Scientist: The target is a cupin domain-containing protein from Actinomycetota.
Target sequence: MSKYTILNLGDVENVAPKFQMPEGMDVRFPRRDLGCTLGGVGVEKLPPGVRQPFGHTHSRQEEIYVIAEGSGRIKLDDEVHELRPWDILRIGPGVMRNLEAGSDGITVIAFGAPLGEENDGEIVPGWWTD
Starting nanobody, numbered sequentially: QVQLQESGGGLVQPGGSLRLSCAASGRLSPIYVNSWFRQAPGKEREFVATAIFFLGKIFYADSVQGRFTVSRDNAKNTVYLQMNSLKPEDTAVYYCAIRAIYSDDYYSEYWGQGTQVTVSS

This is the structural model for those sequences.
């Protein structure tokens, strides 16, 4: 087993087309490419004005979001918060979350531990409505 | 761990129908894509259909469009391929595949072992 792995995100598959996500979304899951065993990381890029088509929650996993580029909004349970570059969020288990890009798009790095499993939460299509 | 088991294959005359089932054991994310593939002896695996149920989008290969229908029963954790107006060229082993997103950092792909469909007089 390798003690470390170094990758460039550009070499990790964009899986958004496989799930028919909204046009222009870029979703990459380097967790497997890195060989992560305790926690994971994903990187999601939303083009201007695009809202993730579902909200979701985890029953066990704690997540940290880092806003790497752009701006947007996030709905956390009943509250909507503005996001700007280098905002850092901790999202505990049980919190429903749903992201929307602002006029310049948004890039989010999401870390999570323990590793996500098949039974770790709920996903609600169309959860965030205005 | 999710495992997929296909069933419902068999021998049928041209023009007949079969319904294939793909049952998932274990807990499957509600954000998944079901795809069906088939492989005849000596040929490469061929795309048949893909369903993105959570978006209401379903796509079929041209060769099966209008004859095959994908559906699901969430209570049974099962997806189906209804095959109507079967032709000898539909003869193949049919495979169910599911890709499921579980978190912001993780997805999995699962494959069944396949079920034989034979269309002959």
């Amino acid at each position: 087993m390798s003690k470390y792995t170094i990758l460039n995100l550009g070499d990790v598959e964009n899986v958004a087309p496989k799930f028919q996500m909204p046009e222009g979304m870029d979703v990459r899951f380097p967790r497997r490419d890195l060989g992560c065993t305790l926690g994971g990381v994903g990187v999601e890029k939303l083009p201007p004005g695009v809202r993730q088509p579902f909200g979701h929650t985890h029953s066990r996993q704690e997540e940290i979001y880092v806003i790497a580029e752009g701006s947007g909004r996030i709905k956390l349970d009943d509250e909507v918060h503005e996001l700007r570059p280098w905002d850092i969020l901790r999202i505990g288990p049980g919190v429903m979350r749903n992201l929307e890009a602002g006029s310049d798009g948004i890039t989010v790095i999401a870390f999570g531990a323990p590793l996500g499993e098949e039974n770790d939460g709920e996903i609600v299509p169309g959860w965030w409505t205005d | 761990q999710v495992q997929l088991q296909e069933s419902g294959g068999g021998l049928v005359q041209p023009g007949g129908s079969l319904r294939l089932s793909c049952a998932a054991s274990g807990r499957l994310s509600p954000i998944y894509v079901n795809s069906w593939f088939r492989q005849a002896p000596g040929k490469e695996r061929e795309f048949v259909a893909t369903a993105i149920f959570f978006l209401g989008k379903i796509f079929y290969a041209d060769s099966v469009q209008g004859r095959f229908t994908v559906s699901r029963d969430n209570a049974k954790n099962t997806v189906y391929l209804q095959m109507n107006s079967l032709k000898p060229e539909d003869t193949a082993v049919y495979y169910c595949a599911i890709r499921a997103i579980y978190s912001d950092d993780y997805y999995s792909e699962y494959w069944g072992q396949g079920t034989q469909v034979t269309v002959s007089s």
All the structures and binding effects we discuss are computed estimates, and only experiments could confirm them. The first mutant is Val33→Glu + Tyr102→Lys. In the starting design, CDR1 Val33 rests against the target's Phe19, and CDR3 Tyr102 lies against the target's Glu118. What happens?

Colleague: The pair is predicted to be severely damaging, so the starting design remains the working design. The model can't place either new side chain with confidence, so there are no new contacts to read. Glu33 would put a charge where a greasy side chain met an aromatic ring, which may be part of the cost, but the two edits can't be separated.

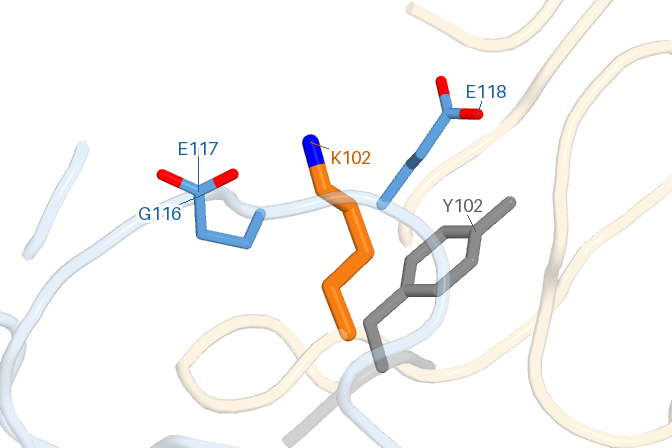
Close-up of the binder edit Tyr102→Lys near target residues Gly116, Glu117 and Glu118, with the old side chain gray, the new one orange and the target blue. The close-ups each come from a single predicted structure, whose polar contacts are dashed; the description keeps to bonds found in a majority of the models.

Scientist: Now Ile31→Arg + Tyr107→Glu. CDR1 Ile31 touches the target's Phe54 and Ile123. CDR3 Tyr107 sits among the target's Val15, Phe19 and Phe29, and its backbone hydrogen-bonds to the target's Arg32.

Colleague: This mutant is clearly disfavored by the calculation, and the working design stays. Again the model gives no reliable placement for the new residues. Both edits swap a largely hydrophobic contact for a charge, a plausible reason for the loss, though neither was tested alone.

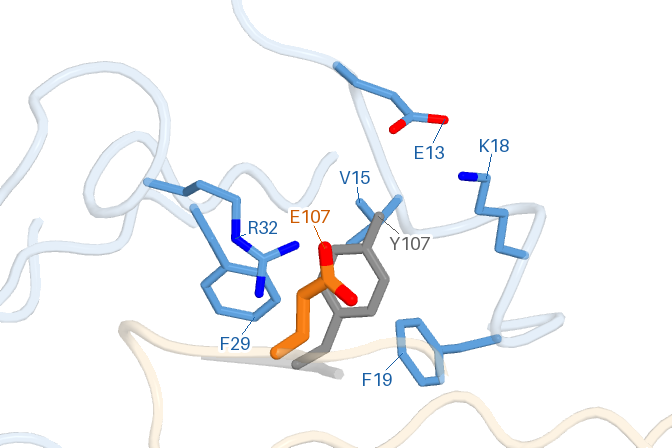
Close-up of the binder edit Tyr107→Glu near target residues Glu13, Val15, Lys18, Phe19, Phe29 and Arg32.

Scientist: Next is a single edit, Asp105→Trp in CDR3. Asp105 forms a salt bridge with the target's Arg31, its side chain hydrogen-bonds to the backbone of the target's Val41, and it also touches the target's Gly40. Can a tryptophan replace all that?

Colleague: It is computed to be highly favorable, so Trp105 is carried into the working design. The salt bridge goes, but Trp105 still lies against Arg31 and now spreads over the target's Gly39, Gly40, Val41, Gln61, Glu63, Gly112 and Leu115. Nearby, binder Tyr106 gains Leu115, while Tyr110 loses a hydrogen bond to Glu118. The likely reason is size: a broad aromatic side chain covers far more of this glycine-rich surface than an aspartate can.

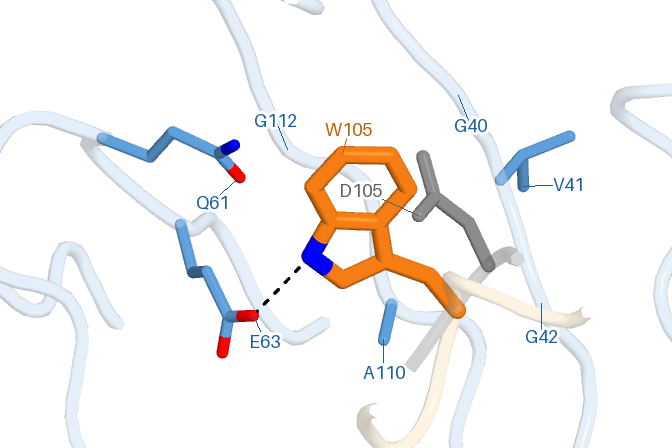
Close-up of the binder edit Asp105→Trp near target residues Gly40, Val41, Gly42, Gln61, Glu63, Ala110 and Gly112.

Scientist: On that design, take Ile31→Met + Tyr106→Glu. Ile31 now touches the target's Phe19, Phe54 and Ile123, and CDR3 Tyr106 covers the target's Arg31 and Leu115.

Colleague: By the score it is far inferior to the working design, which doesn't change. Met31 keeps Phe54 and Ile123 but loses Phe19. Glu106 forms a salt bridge with Arg31 and gives up Leu115. Perhaps the new charge pair doesn't repay the lost nonpolar contact, but the result belongs to both edits together.

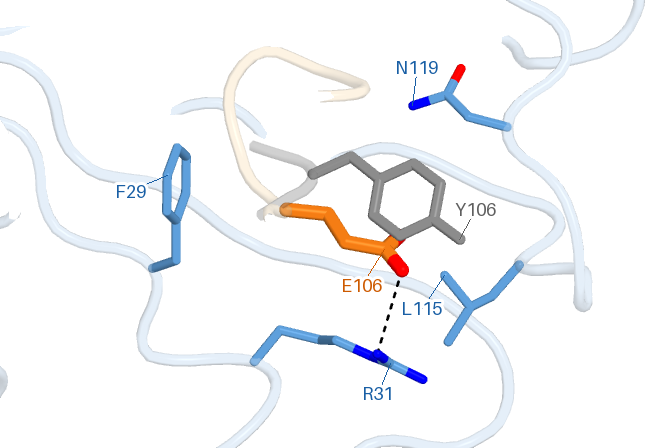
Close-up of the binder edit Tyr106→Glu near target residues Phe29, Arg31, Leu115 and Asn119.

Scientist: Then Lys57→Glu + Tyr107→Thr. CDR2 Lys57 only grazes the target's Gln20, whereas Tyr107 still fills the space beside the target's Val15, Phe19 and Phe29.

Colleague: The mutant is predicted to destabilize the complex strongly, and the working design stands. Neither new side chain is placed reliably. Threonine is much smaller than tyrosine and has no ring, so it probably can't fill that space, though the Lys57 edit may contribute too.

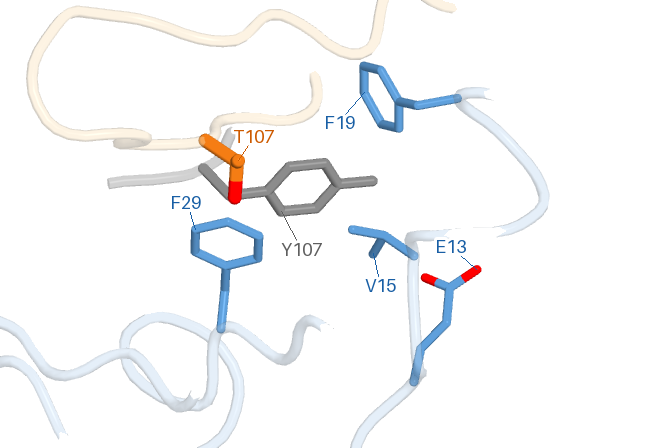
Close-up of the binder edit Tyr107→Thr, laid onto the earlier design's pose, near target residues Glu13, Val15, Phe19 and Phe29.

Scientist: What about Ile52→Val + Asp104→Thr? CDR2 Ile52 rests on the target's Gln20. CDR3 Asp104 contacts and hydrogen-bonds to the target's Tyr65, but its negative charge lies close to the target's Glu63.

Colleague: Together they are predicted to be advantageous, by a plain margin, and both join the working design. Val52 keeps the Gln20 contact. Thr104 still touches Tyr65 and now hydrogen-bonds to Glu63. Removing a like charge beside Glu63 is the likeliest benefit, though the pair doesn't prove it.

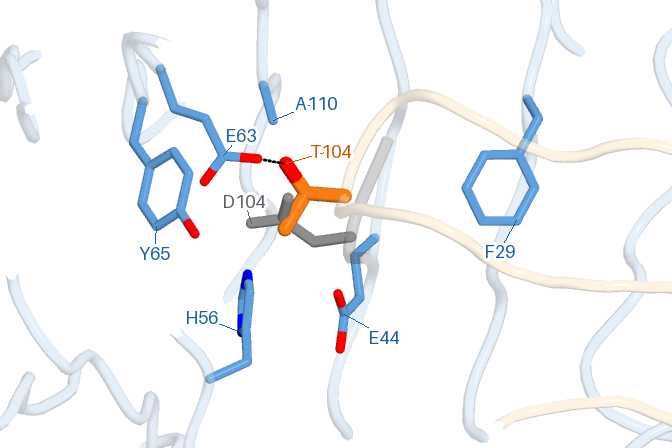
Close-up of the binder edit Asp104→Thr near target residues Phe29, Glu44, His56, Glu63, Tyr65 and Ala110.

Scientist: Now Arg99→Lys + Ser108→Phe, both in CDR3. Arg99 touches the target's Phe19 with its positive charge close to the target's Lys18, and Ser108 just brushes the target's Arg31 and Arg32.

Colleague: That is heavily disfavored by the calculation, so neither edit is kept. Lys99 contacts Lys18 and Phe19, and Phe108 reaches the target's Glu118, but the whole binder shifts. Thr104 loses its hydrogen bond to Glu63, and Ile31 loses Phe19. The bulk of Phe108 may force the shift, but Lys99 can't be ruled out.

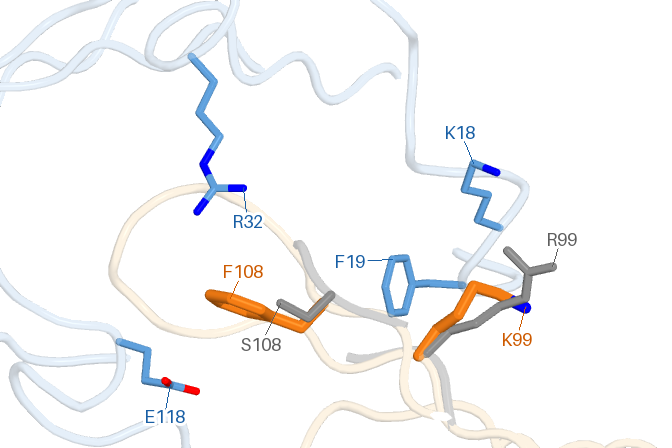
Close-up of the binder edits Arg99→Lys and Ser108→Phe, with the old binder laid onto the new pose, near target residues Lys18, Phe19, Arg32 and Glu118.

Scientist: Next, Val52→His + Thr104→Ile. Val52 sits on the target's Gln20, and Thr104 touches the target's Tyr65 and hydrogen-bonds to its Glu63.

Colleague: The pair is computed to be very unfavorable, and the working design is retained. His52 leaves Gln20 for the target's Phe19, where its side chain also hydrogen-bonds to the backbone. Ile104 touches the target's Glu44, Tyr65 and Ala110 but loses the bond to Glu63. An isoleucine side chain can't hydrogen-bond, which may matter here, although His52 came with it.

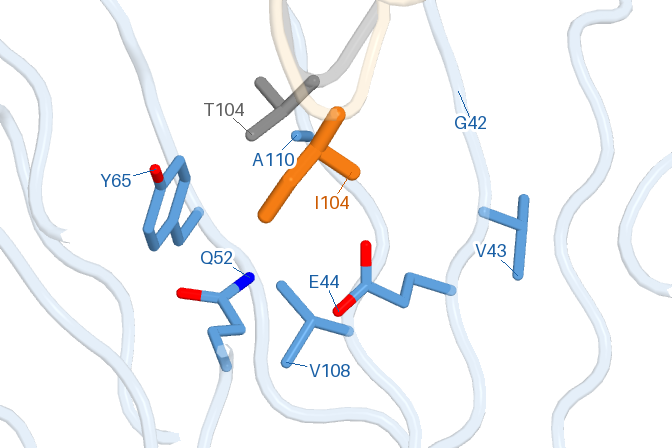
Close-up of the binder edit Thr104→Ile near target residues Gly42, Val43, Glu44, Gln52, Tyr65, Val108 and Ala110.

Scientist: Consider Arg27→Tyr + Phe54→Tyr. The side chain of CDR1 Arg27 hydrogen-bonds to the backbone of the target's Asn119, and the binder's CDR2 Phe54 lies against the target's Phe19.

Colleague: Together they are predicted to be tolerated, with essentially no change, so the working design stays as it is. Tyr27 still contacts Asn119 without the hydrogen bond. Tyr54 keeps Phe19, hydrogen-bonds to its backbone and reaches the target's own Phe54. Elsewhere, Trp105 loses a hydrogen bond to the target's Gln61, so gains and losses may roughly cancel.

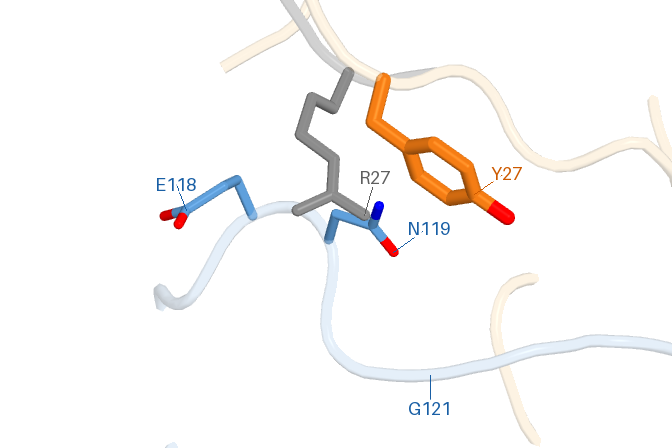
Close-up of the binder edit Arg27→Tyr near target residues Glu118, Asn119 and Gly121.

Scientist: A single edit now, Ala100→Gln in CDR3. Ala100 makes only marginal contact with the target's Phe19. Is there room for something longer?

Colleague: By the score it is greatly inferior, and Ala100 stays. Gln100 makes the same marginal contact with Phe19. Binder Arg27 gains a salt bridge with the target's Glu122, while Thr104 loses its contact with Tyr65. These small changes don't explain so large a drop.

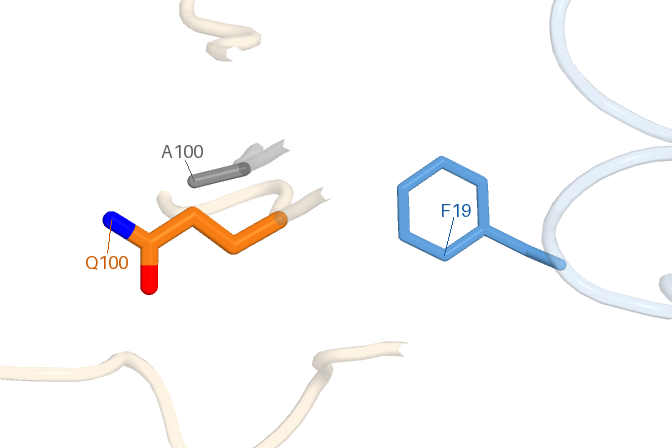
Close-up of the binder edit Ala100→Gln near target residue Phe19.

Scientist: Back to CDR2 with Val52→Tyr + Lys57→Asn. Val52 rests on the target's Gln20, and Lys57 just reaches the same residue.

Colleague: The calculation plainly disfavors this mutant, and the working design holds. Tyr52 moves from Gln20 to the target's Phe19, while Asn57 stays at the edge of Gln20. Tyrosine may simply be too large to keep valine's place on Gln20, but the edits weren't separated.

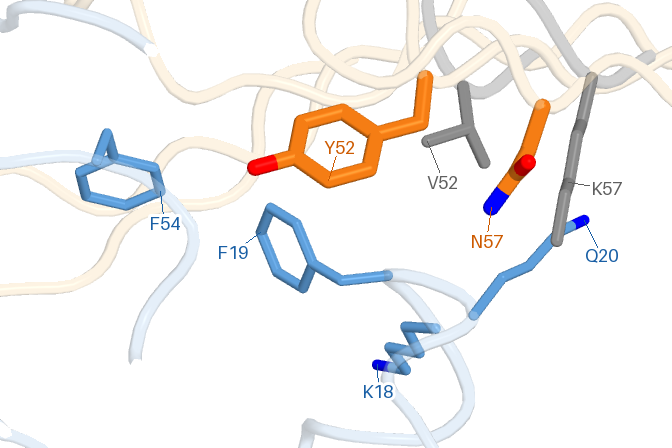
Close-up of the binder edits Val52→Tyr and Lys57→Asn near target residues Lys18, Phe19, Gln20 and Phe54.

Scientist: Then Leu28→Thr + Arg99→Phe. CDR1 Leu28 hardly meets the target's Asn119. Arg99 touches the target's Phe19 and holds its positive charge near the target's Lys18.

Colleague: This pair is predicted to stabilize the complex, a plain improvement, and both edits enter the working design. Phe99 covers both Lys18 and Phe19, while Thr28 stays marginal. Binder Glu109 now forms a salt bridge with Lys18, and Tyr102 and Tyr106 both touch the target's Glu118. Taking a positive charge away from Lys18 is the likely help, though Thr28 can't be excluded.

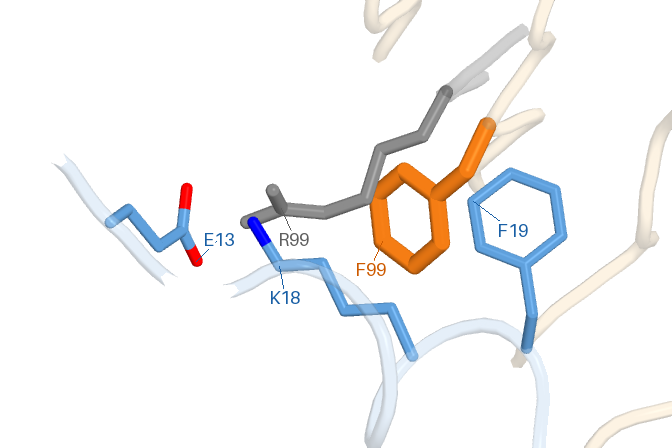
Close-up of the binder edit Arg99→Phe near target residues Glu13, Lys18 and Phe19.

Scientist: Does an acid work at position 104 now? The mutant is Thr104→Asp + Tyr106→Asp. Thr104 touches the target's Glu63 and Tyr65 and hydrogen-bonds to Glu63 through both backbone and side chain. Tyr106 covers the target's Arg31, Leu115 and Glu118.

Colleague: The score barely moves, so the pair is tolerated but not adopted. Asp104 keeps its backbone bond to Glu63 and adds hydrogen bonds to the target's His56 and Tyr65, yet sits near the like charges of Glu44 and Glu63. Asp106 gains a salt bridge with Arg31 and loses the other contacts. The favorable and unfavorable changes may offset each other.

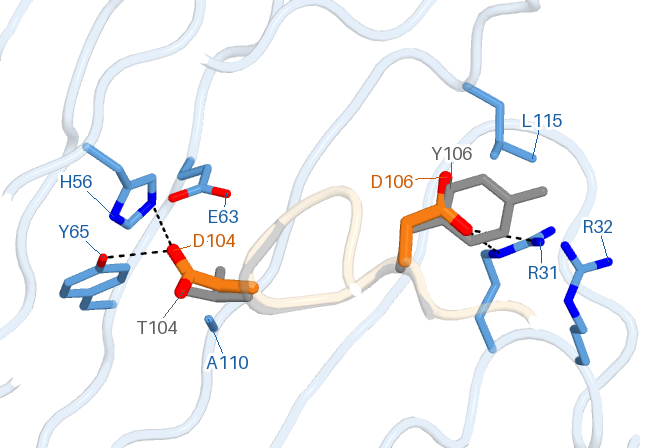
Close-up of the binder edits Thr104→Asp and Tyr106→Asp near target residues Arg31, Arg32, His56, Glu63, Tyr65, Ala110 and Leu115.

Scientist: Now Phe99→Tyr + Tyr106→Asp. Phe99 lies on the target's Lys18 and Phe19, and Tyr106 has the same three neighbors as before.

Colleague: It is predicted to be damaging, by a plain margin, and the working design stays. Tyr99 keeps both of Phe99's contacts, and Asp106 again pairs with Arg31 while losing Leu115 and Glu118. As Asp106 was tolerated alongside Asp104, the contacts don't settle which edit does the harm.

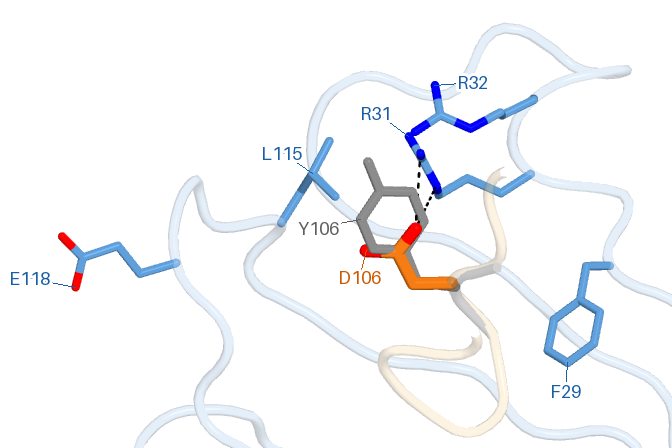
Close-up of the binder edit Tyr106→Asp near target residues Phe29, Arg31, Arg32, Leu115 and Glu118.

Scientist: What of Trp105→Asp + Tyr106→Glu? Trp105 spans the target from Arg31 and Gly39 to Leu115 and hydrogen-bonds to its Gln61, with Tyr106 beside it on Arg31, Leu115 and Glu118.

Colleague: The mutant is clearly inferior by the score, and both aromatics stay. Asp105 keeps the hydrogen bond to Gln61 but touches only Gly40, Val41 and Gly112, with its charge close to Glu63. Glu106 forms a salt bridge with Arg31. Lost aromatic surface is the probable cost, shared between the two positions.

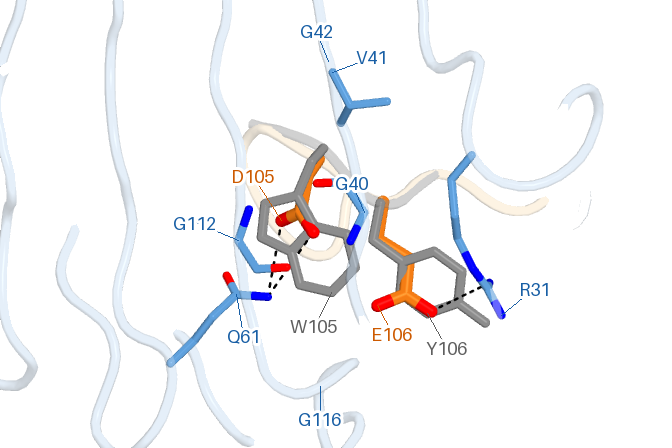
Close-up of the binder edits Trp105→Asp and Tyr106→Glu near target residues Arg31, Gly40, Val41, Gly42, Gln61, Gly112 and Gly116.

Scientist: Another single edit, Pro30→Ser in CDR1, where Pro30 rests on the target's Ile123.

Colleague: It is predicted to be tolerated, with next to no change, and Pro30 is kept. Ser30 only skims Ile123, while neighboring Ile31 regains the target's Phe19. That gain may make up for the weaker contact.

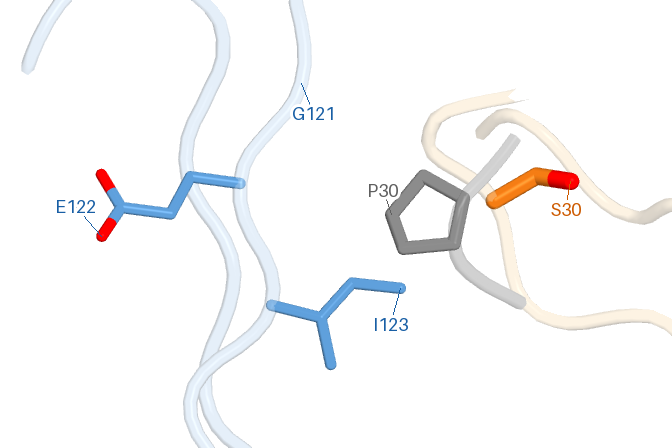
Close-up of the binder edit Pro30→Ser near target residues Gly121, Glu122 and Ile123.

Scientist: And Ile31→Leu + Ser108→Thr? Ile31 touches the target's Phe54 and Ile123, and Ser108 just meets the target's Arg32.

Colleague: The calculation sees the mutant as about equal, so the working design isn't replaced. Leu31 keeps Phe54 but loses Ile123, and Thr108 is as marginal as Ser108. Both edits are conservative in size and polarity, which fits the small effect.

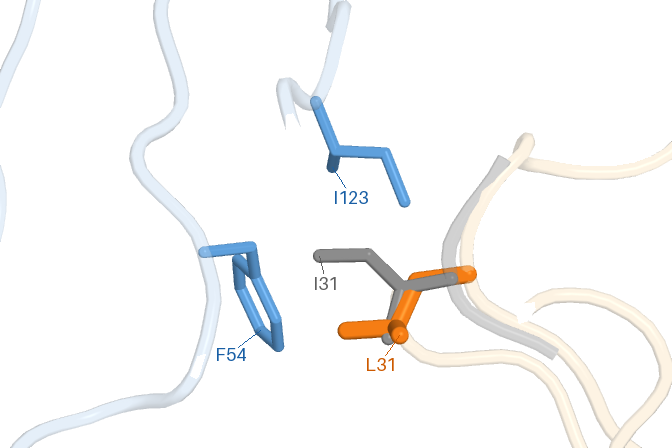
Close-up of the binder edit Ile31→Leu near target residues Phe54 and Ile123.

Scientist: Now Phe99→Lys + Trp105→Asp. Phe99 covers the target's Lys18 and Phe19, and Trp105 has its broad contact around Gly40 and Gly112.

Colleague: That is computed to be extremely unfavorable, and neither edit is taken up. Lys99 still touches Lys18 and Phe19, but Asp105 merely skirts the target's Phe29, Gly40 and Gln61. Tyr106 loses Leu115, and Thr104 loses Tyr65. The mutant gives up two aromatic side chains and returns a positive charge to Lys18's side, a likely though unseparated cause.

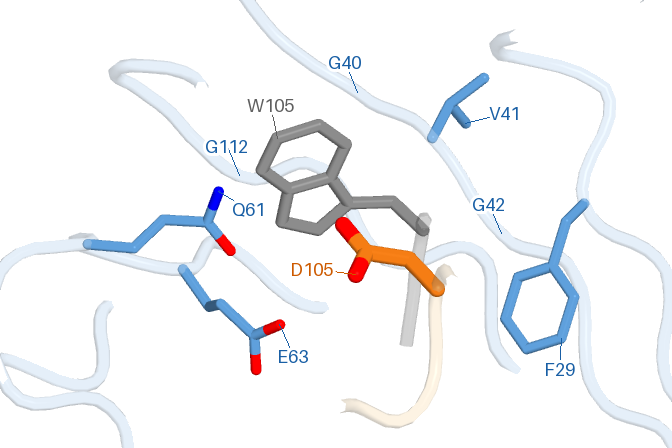
Close-up of the binder edit Trp105→Asp near target residues Phe29, Gly40, Val41, Gly42, Gln61, Glu63 and Gly112.

Scientist: Which design is best overall, then?

Colleague: The one carrying Leu28→Thr, Ile52→Val, Arg99→Phe, Asp104→Thr and Asp105→Trp. It is predicted to be far superior to the start.
Final design: QVQLQESGGGLVQPGGSLRLSCAASGRTSPIYVNSWFRQAPGKEREFVATAVFFLGKIFYADSVQGRFTVSRDNAKNTVYLQMNSLKPEDTAVYYCAIFAIYSTWYYSEYWGQGTQVTVSS

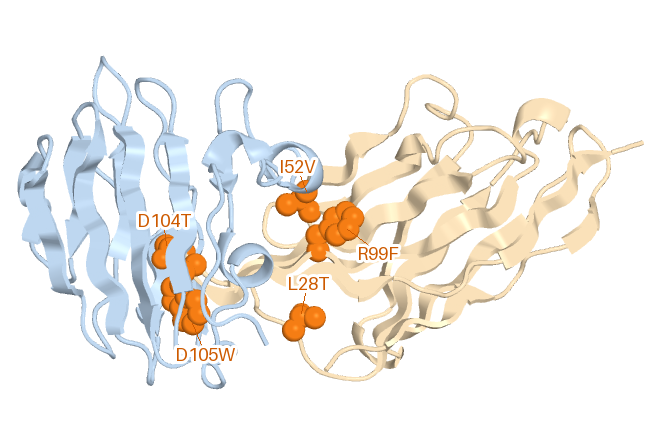
The whole final complex, with the target pale blue, the binder pale orange and the side chains that differ from the start shown as orange spheres.

Scientist: So what does this target want from a binder?

Colleague: The predictions favor a CDR3 rich in aromatics. The clearest case is position 105, where tryptophan won as a single edit by covering the glycine-rich surface around the target's Gly40 and Gly112. Both mutants that restored aspartate there lost, though each carried a second edit. Position 99 favors phenylalanine beside Lys18 and Phe19, and lysine there appeared only in losing pairs. Tyr107 is best left in its hydrophobic pocket, since glutamate and threonine both came in losing pairs. Tyr106 also looks worth keeping: acids there pair with Arg31, but never improved the score.

Scientist: And away from those aromatics?

Colleague: Position 104 favors a side chain that can hydrogen-bond near Glu63 and Tyr65. Threonine serves, aspartate was tolerated in a pair, and isoleucine came in a losing one. Position 52 suits a small aliphatic such as valine on Gln20, whereas histidine and tyrosine fared badly in company. In CDR1, hydrophobic residues at 31 and 33 are the safer choice, while position 30 accepts serine. What to avoid is charge in the hydrophobic contacts, more positive charge beside Lys18, and a longer side chain in place of Ala100, where glutamine alone was very costly for reasons the contacts don't show.